# Editing an antibody Fv against the pyrin domain of zebrafish caspase a

The target was the pyrin domain of caspase a from Danio rerio. Its site spanned helices and loops, with a basic stretch rich in arginine and lysine beside a helical face bearing aspartates, a leucine and small polar residues.

Target sequence: HLQDALSNIGADNLRRFQSRLGDRKQEPRVRKSTIEKLKDEIDLVDLLVNTFTSDAVSVTVDILRGIKCNAVAE

Starting Fv: VH: EVQLVQSGAEVKKPGSSVKVSCKASGYTSRIEIISWVRQAPGQGLEWMGEILIKTGGAYYAQKFQGRVTITADESTSTAYMELSSLRSEDTAVYYCARDNLSLGAFDYWGQGTLVTVSS VL: NFMLTQPHSVSESPGKTVTISCTRSSGSIGEDGVQWYQQRPGSAPTTVIYRNSNRPSGVPDRFSGSIDSSSNSASLTISGLKTEDEADYYCQSEDRSLDGEVFGGGTKLTVL

Modelled complex:
């Protein structure tokens, strides 16, 4: 479901998502260097799940709302 | 459950290179970040760099840029650290450590590999 | 970038309380998270505190971490000292300007 959501926002919004993810100040934080090493949205989902654990969905939704991509939620 | 097992101790001459391995076993995530940290005799801990095992993307501490190469083999869950142009001050125990992304801390460490650089 | 400065050694008697300091040279202590590692002789480090004040599972609650923004320092406090607490202790934080990790110089704790 996270993968489907992130696949459906388009390349420009995915770039905006990644930028906002790296700018978050709330722990746990994700390094921009780690984000830059990701190959695809599958890796991005794995990063979100591994970093945020049970909060992965809520963090993803928060970022999507912050970039005004409200059509996608899960 | 997670174990990091490193290759054995090495004795090297100045100017040569050393390559240390670090095999992760037990439960591993699809996103694994392994850091390399060294400790000279009687000294503190010094971070050298890290690697994302899945992609092979590495990032190095500024001090070691140009001398360190960190690589990975995803199929064996093994990270490697190679340090070139060795000097006597590179004598140290070299550790690998897993970066636990949710904790923001190194939660598992290898047993350490002593590298001795002498003539 | 910044440095983390620790006292070289501290000592205290069993049953007492010790505090080990970790002072950051520039930027605000604690904003990038401060970790504390215990290293017994001949062993790899283990985590005793992460993200300023949190204990991993299995670490006794007599270990605590705190931040003092006025002195720009972090502290590891160990109460009810036991002889097995004798070890080297390192603070660590991320340098986000370099996307790297910084360790303090380490503190040898002696339990007398």
């Amino acid at each position: 479901h996270l993968q489907d959501a992130l696949s459906n926002i388009g390349a420009d919004n995915l770039r905006r998502f990644q930028s906002r993810l790296g700018d978050r100040k709330q722990e746990p934080r994700v390094r921009k260097s780690t984000i830059e090493k990701l190959k695809d949205e599958i890796d991005l989902v794995d990063l979100l799940v591994n970093t945020f654990t049970s909060d992965a969905v809520s963090v993803t939704v928060d970022i999507l709302r912050g970039i005004k991509c409200n059509a996608v939620a899960e | 459950e997670v174990q990091l097992v490193q290759s054995g101790a090495e004795v090297k001459k100045p100017g040569s290179s050393v390559k240390v391995s670090c095999k992760a076993s037990g439960y591993t995530s699809r996103i694994e970040i392994i850091s390399w940290v060294r400790q000279a005799p009687g000294q503190g801990l010094e971070w050298m760099g890290e690697i994302l095992i899945k992609t092979g993307g590495a990032y190095y501490a500024q001090k070691f840029q140009g001398r360190v190469t960190i690589t990975a083999d995803e199929s064996t869950s093994t990270a490697y650290m190679e340090l070139s142009s060795l000097r006597s001050e590179d004598t140290a125990v070299y550790y690998c450590a897993r970066d636990n992304l949710s904790l923001g801390a190194f939660d598992y460490w290898g047993q350490g590999t002593l590298v001795t650089v002498s003539s | 970038n910044f440095m983390l400065t620790q006292p070289h050694s501290v000592s205290e008697s069993p049953g007492k309380t010790v505090t080990i300091s970790c002072t950051r040279s520039s930027g605000s202590i604690g904003e990038d998270g401060v970790q504390w590692y215990q290293q017994r002789p001949g062993s790899a480090p283990t985590t005793v505190i992460y993200r300023n004040s949190n204990r991993p599972s299995g670490v006794p609650d007599r270990f605590s971490g705190s931040i003092d923004s006025s002195s720009n320092s972090a502290s590891l406090t160990i109460s009810g000292l036991k002889t097995e607490d004798e070890a080297d202790y390192y603070c660590q934080s991320e340098d986000r300007s370099l996307d790297g990790e910084v360790f303090g110089g380490g503190t040898k704790l002696t339990v007398l």

Numbering is sequential along each chain. All structures and binding changes here were computed by a model, not observed in experiments. Each design was made from, and compared with, the best one so far, called the template.

## 1. Heavy-chain L101I + light-chain D32S

Heavy-chain L101I + light-chain D32S was predicted to weaken binding. In the starting Fv, heavy-chain L101 rested against target T51, and light-chain D32 formed a salt bridge with target R29. The edited Fv could not be placed reliably on the target, so its contacts offered no explanation.

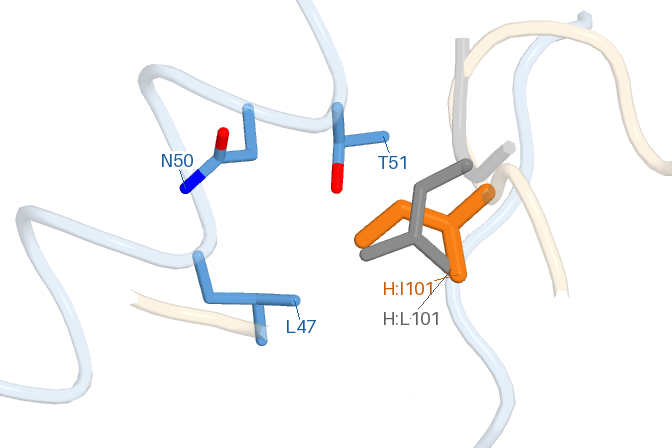
Heavy-chain L101I near target L47, N50 and T51, with the old side chain gray, the new one orange and target residues blue. These views use one predicted model apiece and draw its polar contacts as dashes; the text counts only contacts that most of the models share.

## 2. Heavy-chain L52W + light-chain D99Q

Predicted affinity fell with heavy-chain L52W + light-chain D99Q. Heavy-chain L52 had lain against target K37, while light-chain D99 had touched target R31 and S33. No dependable binding pose emerged. The bulk of tryptophan or the loss of a negative charge near R31 may have been responsible. The starting Fv remained the template.

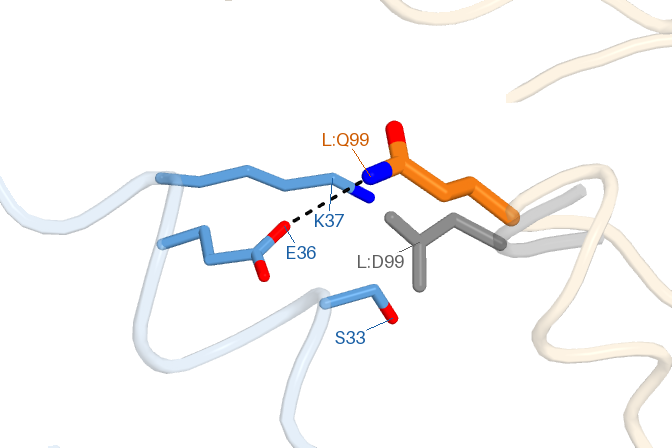
Light-chain D99Q with target S33, E36 and K37, the old binder superimposed on the new pose.

## 3. Heavy-chain E50D + light-chain D32N

Heavy-chain E50D + light-chain D32N was predicted to boost binding greatly. In CDR-H2, E50 had formed a salt bridge with target R31, and the shorter aspartate paired with both R31 and K37. In CDR-L1, N32 replaced the salt bridge to target R29 with a hydrogen bond.

Heavy-chain I33 also settled against target T34, and light-chain D99 bonded to the backbone of target S33, although heavy-chain I31 left target L47. A shorter acid may have let the basic stretch sit closer, but this design did not separate the edits. Both were carried into the new template.

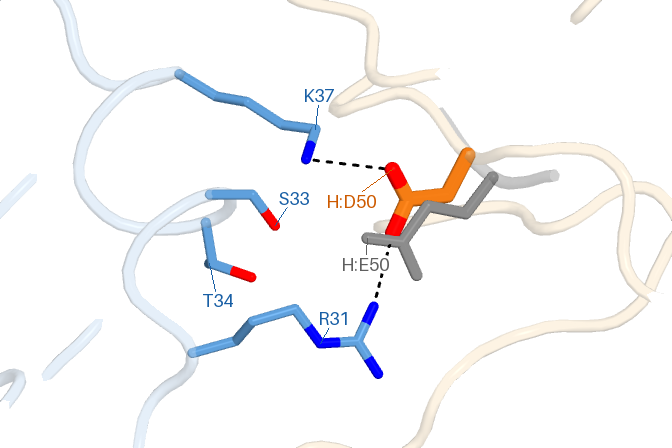
Heavy-chain E50D among target R31, S33, T34 and K37.

## 4. Heavy-chain D50E + light-chain P56Y

With heavy-chain D50E + light-chain P56Y, predicted affinity fell sharply. Light-chain position 56, in CDR-L2, made no lasting target contact with either residue, which pointed to the glutamate as the likelier cause.

Heavy-chain E50 still paired with target R31 and K37, so those salt bridges alone could not explain aspartate's advantage. Nearby, heavy-chain I33 lost target T34 and heavy-chain T55 lost target K37 and K39, while heavy-chain Y59 gained target E36 and K37. The extra methylene probably shifted the surrounding fit.

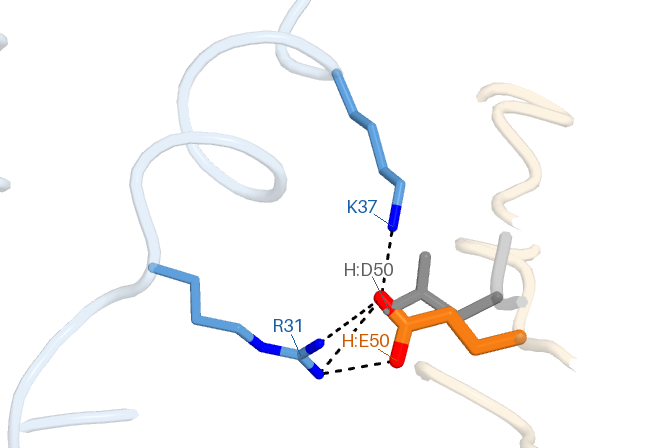
Heavy-chain D50E beside target R31 and K37.

## 5. Heavy-chain L101Y + S102Q

Heavy-chain L101Y + S102Q was predicted to impair binding severely. In the template's CDR-H3, L101 lay against target N50 and T51, and S102 only grazed that region. The model found no trustworthy placement for the new design. Enlarging both neighbors may have crowded the loop, though no contacts could confirm this.

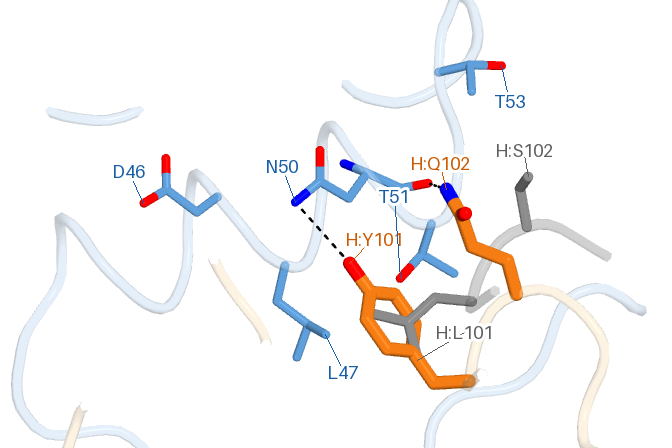
Heavy-chain L101Y + S102Q with target D46, L47, N50, T51 and T53.

## 6. Heavy-chain I31F + D50E

The design with heavy-chain I31F + D50E was predicted to bind worse. In CDR-H1, I31 had leaned on target D46, whereas phenylalanine spread across target L38, D46, L47 and N50. Heavy-chain E50 kept the salt bridges, but heavy-chain I33 again lost target T34, and heavy-chain R30 no longer lay against target D46. Given design 4, the glutamate could have masked a benefit from the ring. Neither edit was kept.

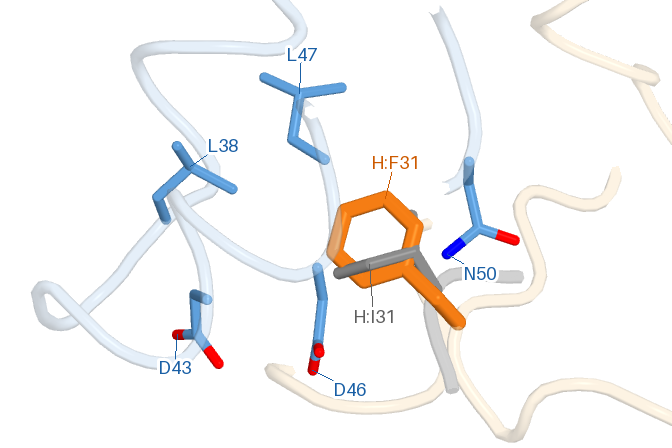
Heavy-chain I31F with target L38, D43, D46, L47 and N50.

## 7. Heavy-chain G57Y + light-chain E94Y

Heavy-chain G57Y + light-chain E94Y left predicted affinity about the same. In CDR-H2, G57 had hardly reached target K37, while tyrosine lay along K37 and K39. In CDR-L3, Y94 stayed against target R31 but could not keep glutamate's salt bridge. Heavy-chain D50 lost its bridge to R31 too, and light-chain R51 gained one to target E27. Gains and losses may have cancelled, and design 3 remained the template.

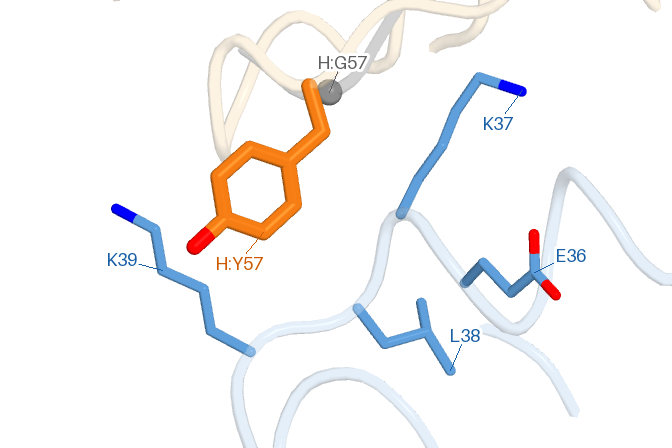
Heavy-chain G57Y alongside target E36, K37, L38 and K39.

## 8. Heavy-chain I31F + light-chain N32S

Predicted affinity rose with heavy-chain I31F + light-chain N32S. With heavy-chain D50 in place, the ring extended beyond target D46 to L38, D43, L47 and N50, plausibly burying leucine surface that isoleucine had left exposed.

Light-chain S32 gave up the hydrogen bond to target R29, but the backbone of neighboring G33 bonded to target E27. Heavy-chain S102 and target N50 also formed a hydrogen bond between their backbones. Heavy-chain I33 lost target T34 here as well, so that contact was apparently dispensable. This design became the template.

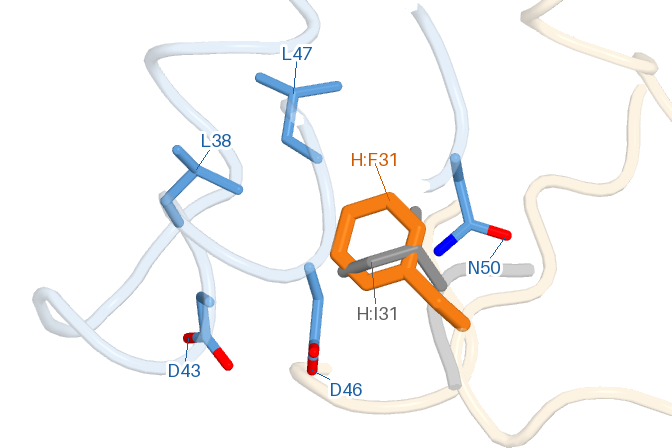
Heavy-chain I31F facing target L38, D43, D46, L47 and N50.

## 9. Light-chain S32N + G33S

Light-chain S32N + G33S was predicted to leave binding essentially unchanged. Asparagine restored the hydrogen bond to target R29, which serine had only brushed. Light-chain S33 kept glycine's bond to target E27, a backbone contact needing no particular side chain. The restored bond seemed to add little, and the edits were not kept.

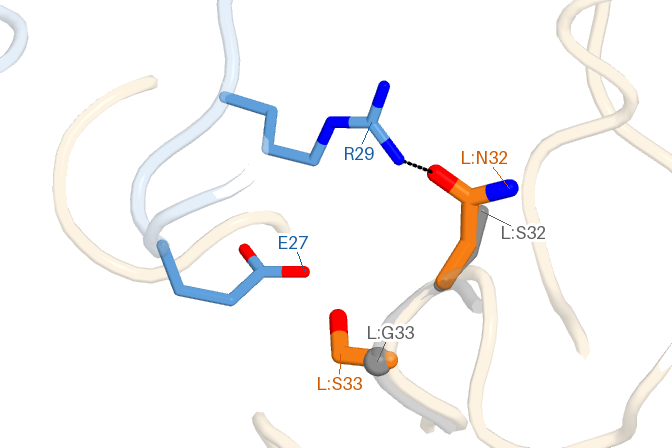
Light-chain S32N + G33S near target E27 and R29.

## 10. Heavy-chain T55Q + S102Y

Heavy-chain T55Q + S102Y was predicted to diminish binding greatly. In CDR-H2, T55 had hydrogen-bonded to the backbone of target K37, whereas the longer glutamine bonded to target D43 and, through its own backbone, K39. Heavy-chain Y102 kept the backbone bond to target N50 and pressed against T51 and T53.

Meanwhile, heavy-chain F31 lost target D43 and N50, and heavy-chain D50 lost its bridge to K37. The larger side chains appeared to make their contacts at the expense of more useful ones.

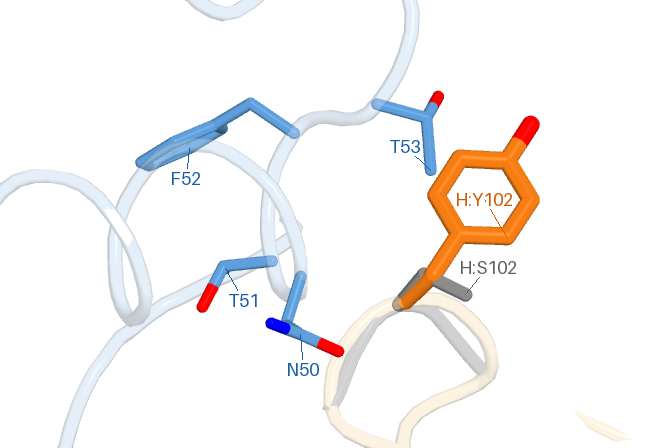
Heavy-chain S102Y with target N50, T51, F52 and T53.

## 11. Light-chain G33S + G100E

Predicted affinity held roughly steady with light-chain G33S + G100E. This time serine lost the backbone bond to target E27. In CDR-L3, G100 had skimmed target R31, and glutamate found no stable partner. Heavy-chain W47 gained contact with R31, while heavy-chain S102 and light-chain R96 lost bonds to the target backbone. The contacts did not explain why these losses cost so little. Design 8 remained the template.

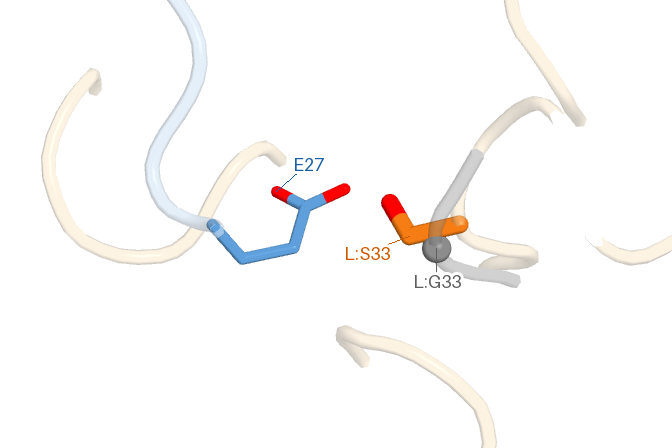
Light-chain G33S beside target E27.

## 12. Heavy-chain F31I + Y59H

Heavy-chain F31I + Y59H was predicted to weaken binding. In CDR-H2, histidine touched target S33 as tyrosine had. Heavy-chain I31 kept target D46 and made a backbone bond to N50, but no longer covered L38, D43 or L47. A regained salt bridge from heavy-chain R30 to target D46 did not make up the difference. Together with design 8, this suggested that the ring mattered, although neither design isolated it.

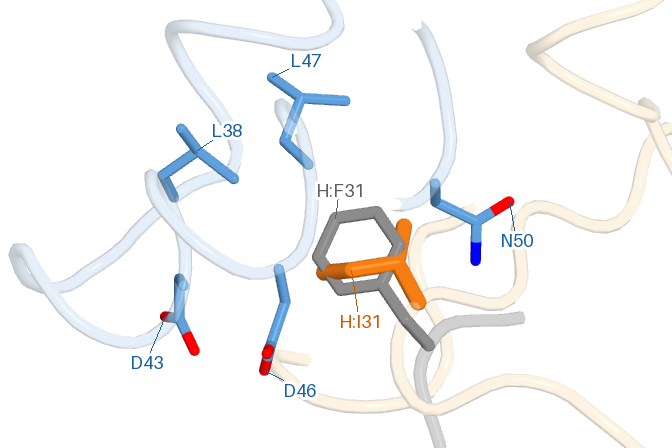
Heavy-chain F31I with target L38, D43, D46, L47 and N50.

## 13. Heavy-chain S102A + light-chain S32N

The design carrying heavy-chain S102A + light-chain S32N was predicted to bind about as well as the template. Alanine lost the backbone bond to target N50 and made only glancing contacts. Asparagine regained the hydrogen bond to target R29, while light-chain E31 and G33 lost their backbone bonds to target R29 and E27, respectively. These bonds seemed individually to matter little, and the template stayed.

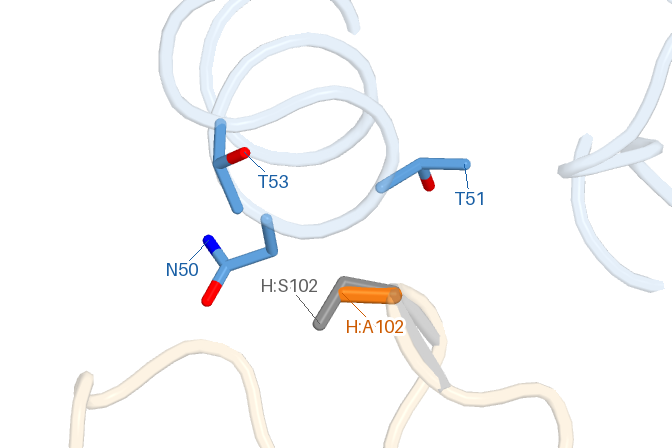
Heavy-chain S102A near target N50, T51 and T53.

## 14. Heavy-chain S29Y + D50Y

Predicted affinity fell steeply with heavy-chain S29Y + D50Y. In CDR-H1, S29 had just reached target N50, and its replacement made no persistent contact. Heavy-chain Y50 lay against target R31 and hydrogen-bonded to S33 and T34, but the salt bridges to R31 and K37 were gone. Heavy-chain L52 also lost K37. A bulky neutral ring was probably a poor substitute for a compact acid between these positive charges.

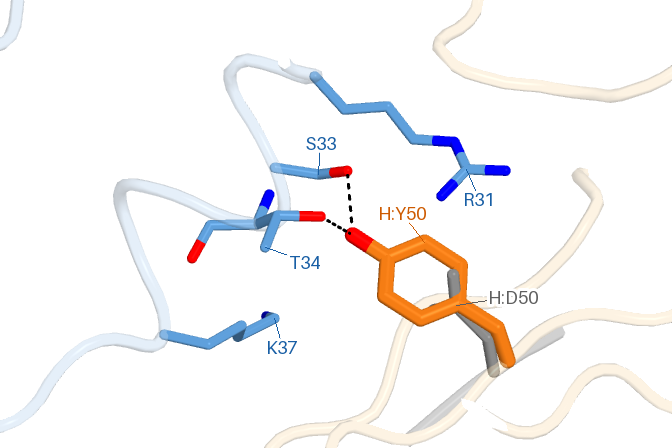
Heavy-chain D50Y among target R31, S33, T34 and K37.

## 15. Heavy-chain S102A + light-chain G100E

Heavy-chain S102A + light-chain G100E was predicted to improve binding slightly. Here alanine retained the backbone bond to target N50, which did not require serine's hydroxyl. Light-chain E100, like glycine, only grazed target R31, and light-chain R51 gained a salt bridge to target E27.

Extra negative charge near the basic stretch may have helped. However, each edit had already appeared in a design with no predicted gain, so neither could take the credit alone. Both entered the template.

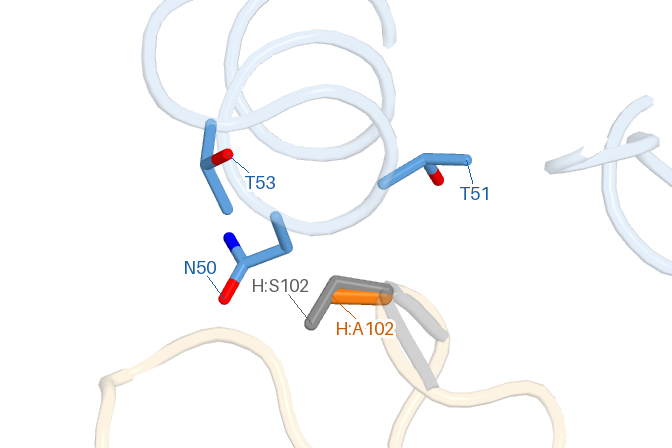
Heavy-chain S102A beside target N50, T51 and T53.

## 16. Heavy-chain T55E + light-chain D99N

With heavy-chain T55E + light-chain D99N, the Fv was predicted to bind far worse. Glutamate lost threonine's bond to the backbone of target K37 and brought a negative charge close to target D40 and D43. Light-chain N99 still touched target S33 but lost the hydrogen bond there and its hold on R31. Light-chain E94 also lost its bridge to R31. Repulsion at one patch and reduced attraction at the other could both have contributed.

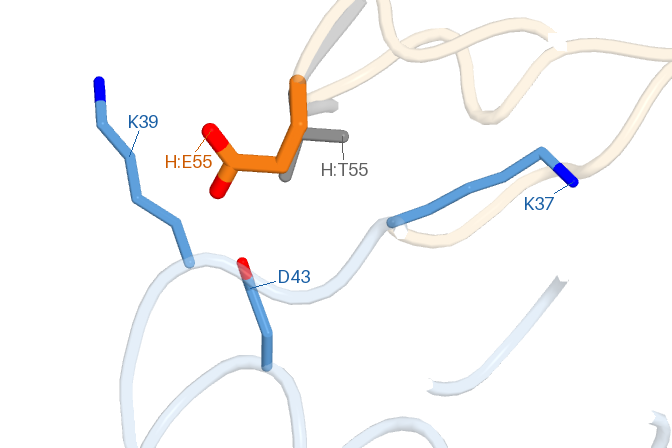
Heavy-chain T55E with target K37, K39 and D43.

## 17. Light-chain R51Y + D99T

Light-chain R51Y + D99T was predicted to impair binding greatly. In CDR-L2, tyrosine lay against target E27 and P28 but could not replace arginine's salt bridge to E27. Threonine stayed against target R31 and S33 without aspartate's hydrogen bonds, and light-chain E94 again lost its bridge to R31. Surface contact apparently did not compensate for the missing polar interactions.

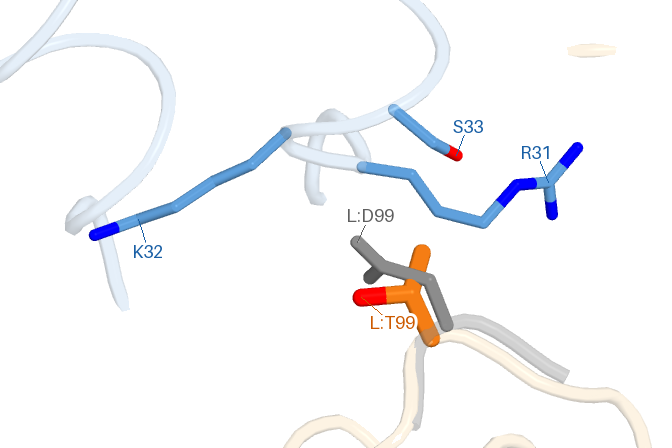
Light-chain D99T near target R31, K32 and S33.

## 18. Heavy-chain K54H + L101V

Predicted affinity probably fell with heavy-chain K54H + L101V. In CDR-H2, K54 had formed salt bridges with target D43 and D46, whereas the shorter, mostly neutral histidine only hydrogen-bonded to D43. Valine kept leucine's contacts with target N50 and T51. Heavy-chain R30 took over the bridges, but heavy-chain F31 lost target L38 and heavy-chain A102 lost its bond to N50. The cause was unclear, and neither edit was kept.

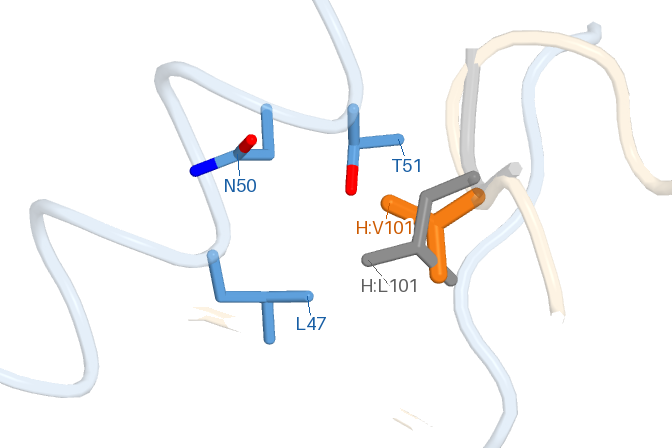
Heavy-chain L101V with target L47, N50 and T51.

## The final design

Design 15 was the best overall and was predicted to bind far better than the starting Fv. It carried heavy-chain I31F + E50D + S102A and light-chain D32S + G100E.

Final Fv: VH: EVQLVQSGAEVKKPGSSVKVSCKASGYTSRFEIISWVRQAPGQGLEWMGDILIKTGGAYYAQKFQGRVTITADESTSTAYMELSSLRSEDTAVYYCARDNLALGAFDYWGQGTLVTVSS VL: NFMLTQPHSVSESPGKTVTISCTRSSGSIGESGVQWYQQRPGSAPTTVIYRNSNRPSGVPDRFSGSIDSSSNSASLTISGLKTEDEADYYCQSEDRSLDEEVFGGGTKLTVL

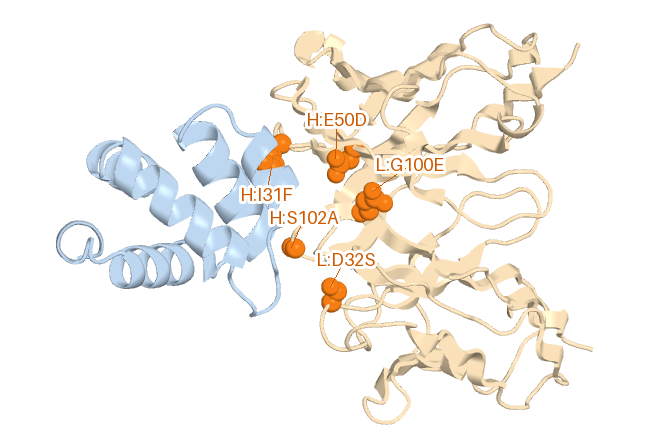
The final complex, with the target pale blue, the binder pale orange and side chains that differ from the start as orange spheres.

## What this target wants from a binder

Around target R31 and K37, the predictions favored acidic side chains of suitable length. The clearest case was aspartate at heavy-chain 50, over glutamate or tyrosine. Light-chain E94, D99 and E101 also engaged R31, and every design replacing D99 was predicted to bind worse.

On the helical face, the predictions favored phenylalanine at heavy-chain 31 to cover target L38 and L47 and, less certainly, lysine at heavy-chain 54 to pair with target D43 and D46. Near target N50 and T51, they favored leucine at heavy-chain 101 and a small residue at 102. Heavy-chain L52 and T55 against target K37, and light-chain R51 opposite target E27, appeared worth retaining. Light-chain 32 and 33 tolerated small neutral alternatives.

The predictions disfavored bulky replacements at heavy-chain 50, 52, 101 and 102, longer or acidic side chains at heavy-chain 55, and loss of the acid at light-chain 99. Because edits always came in pairs, each single-position preference remains an inference.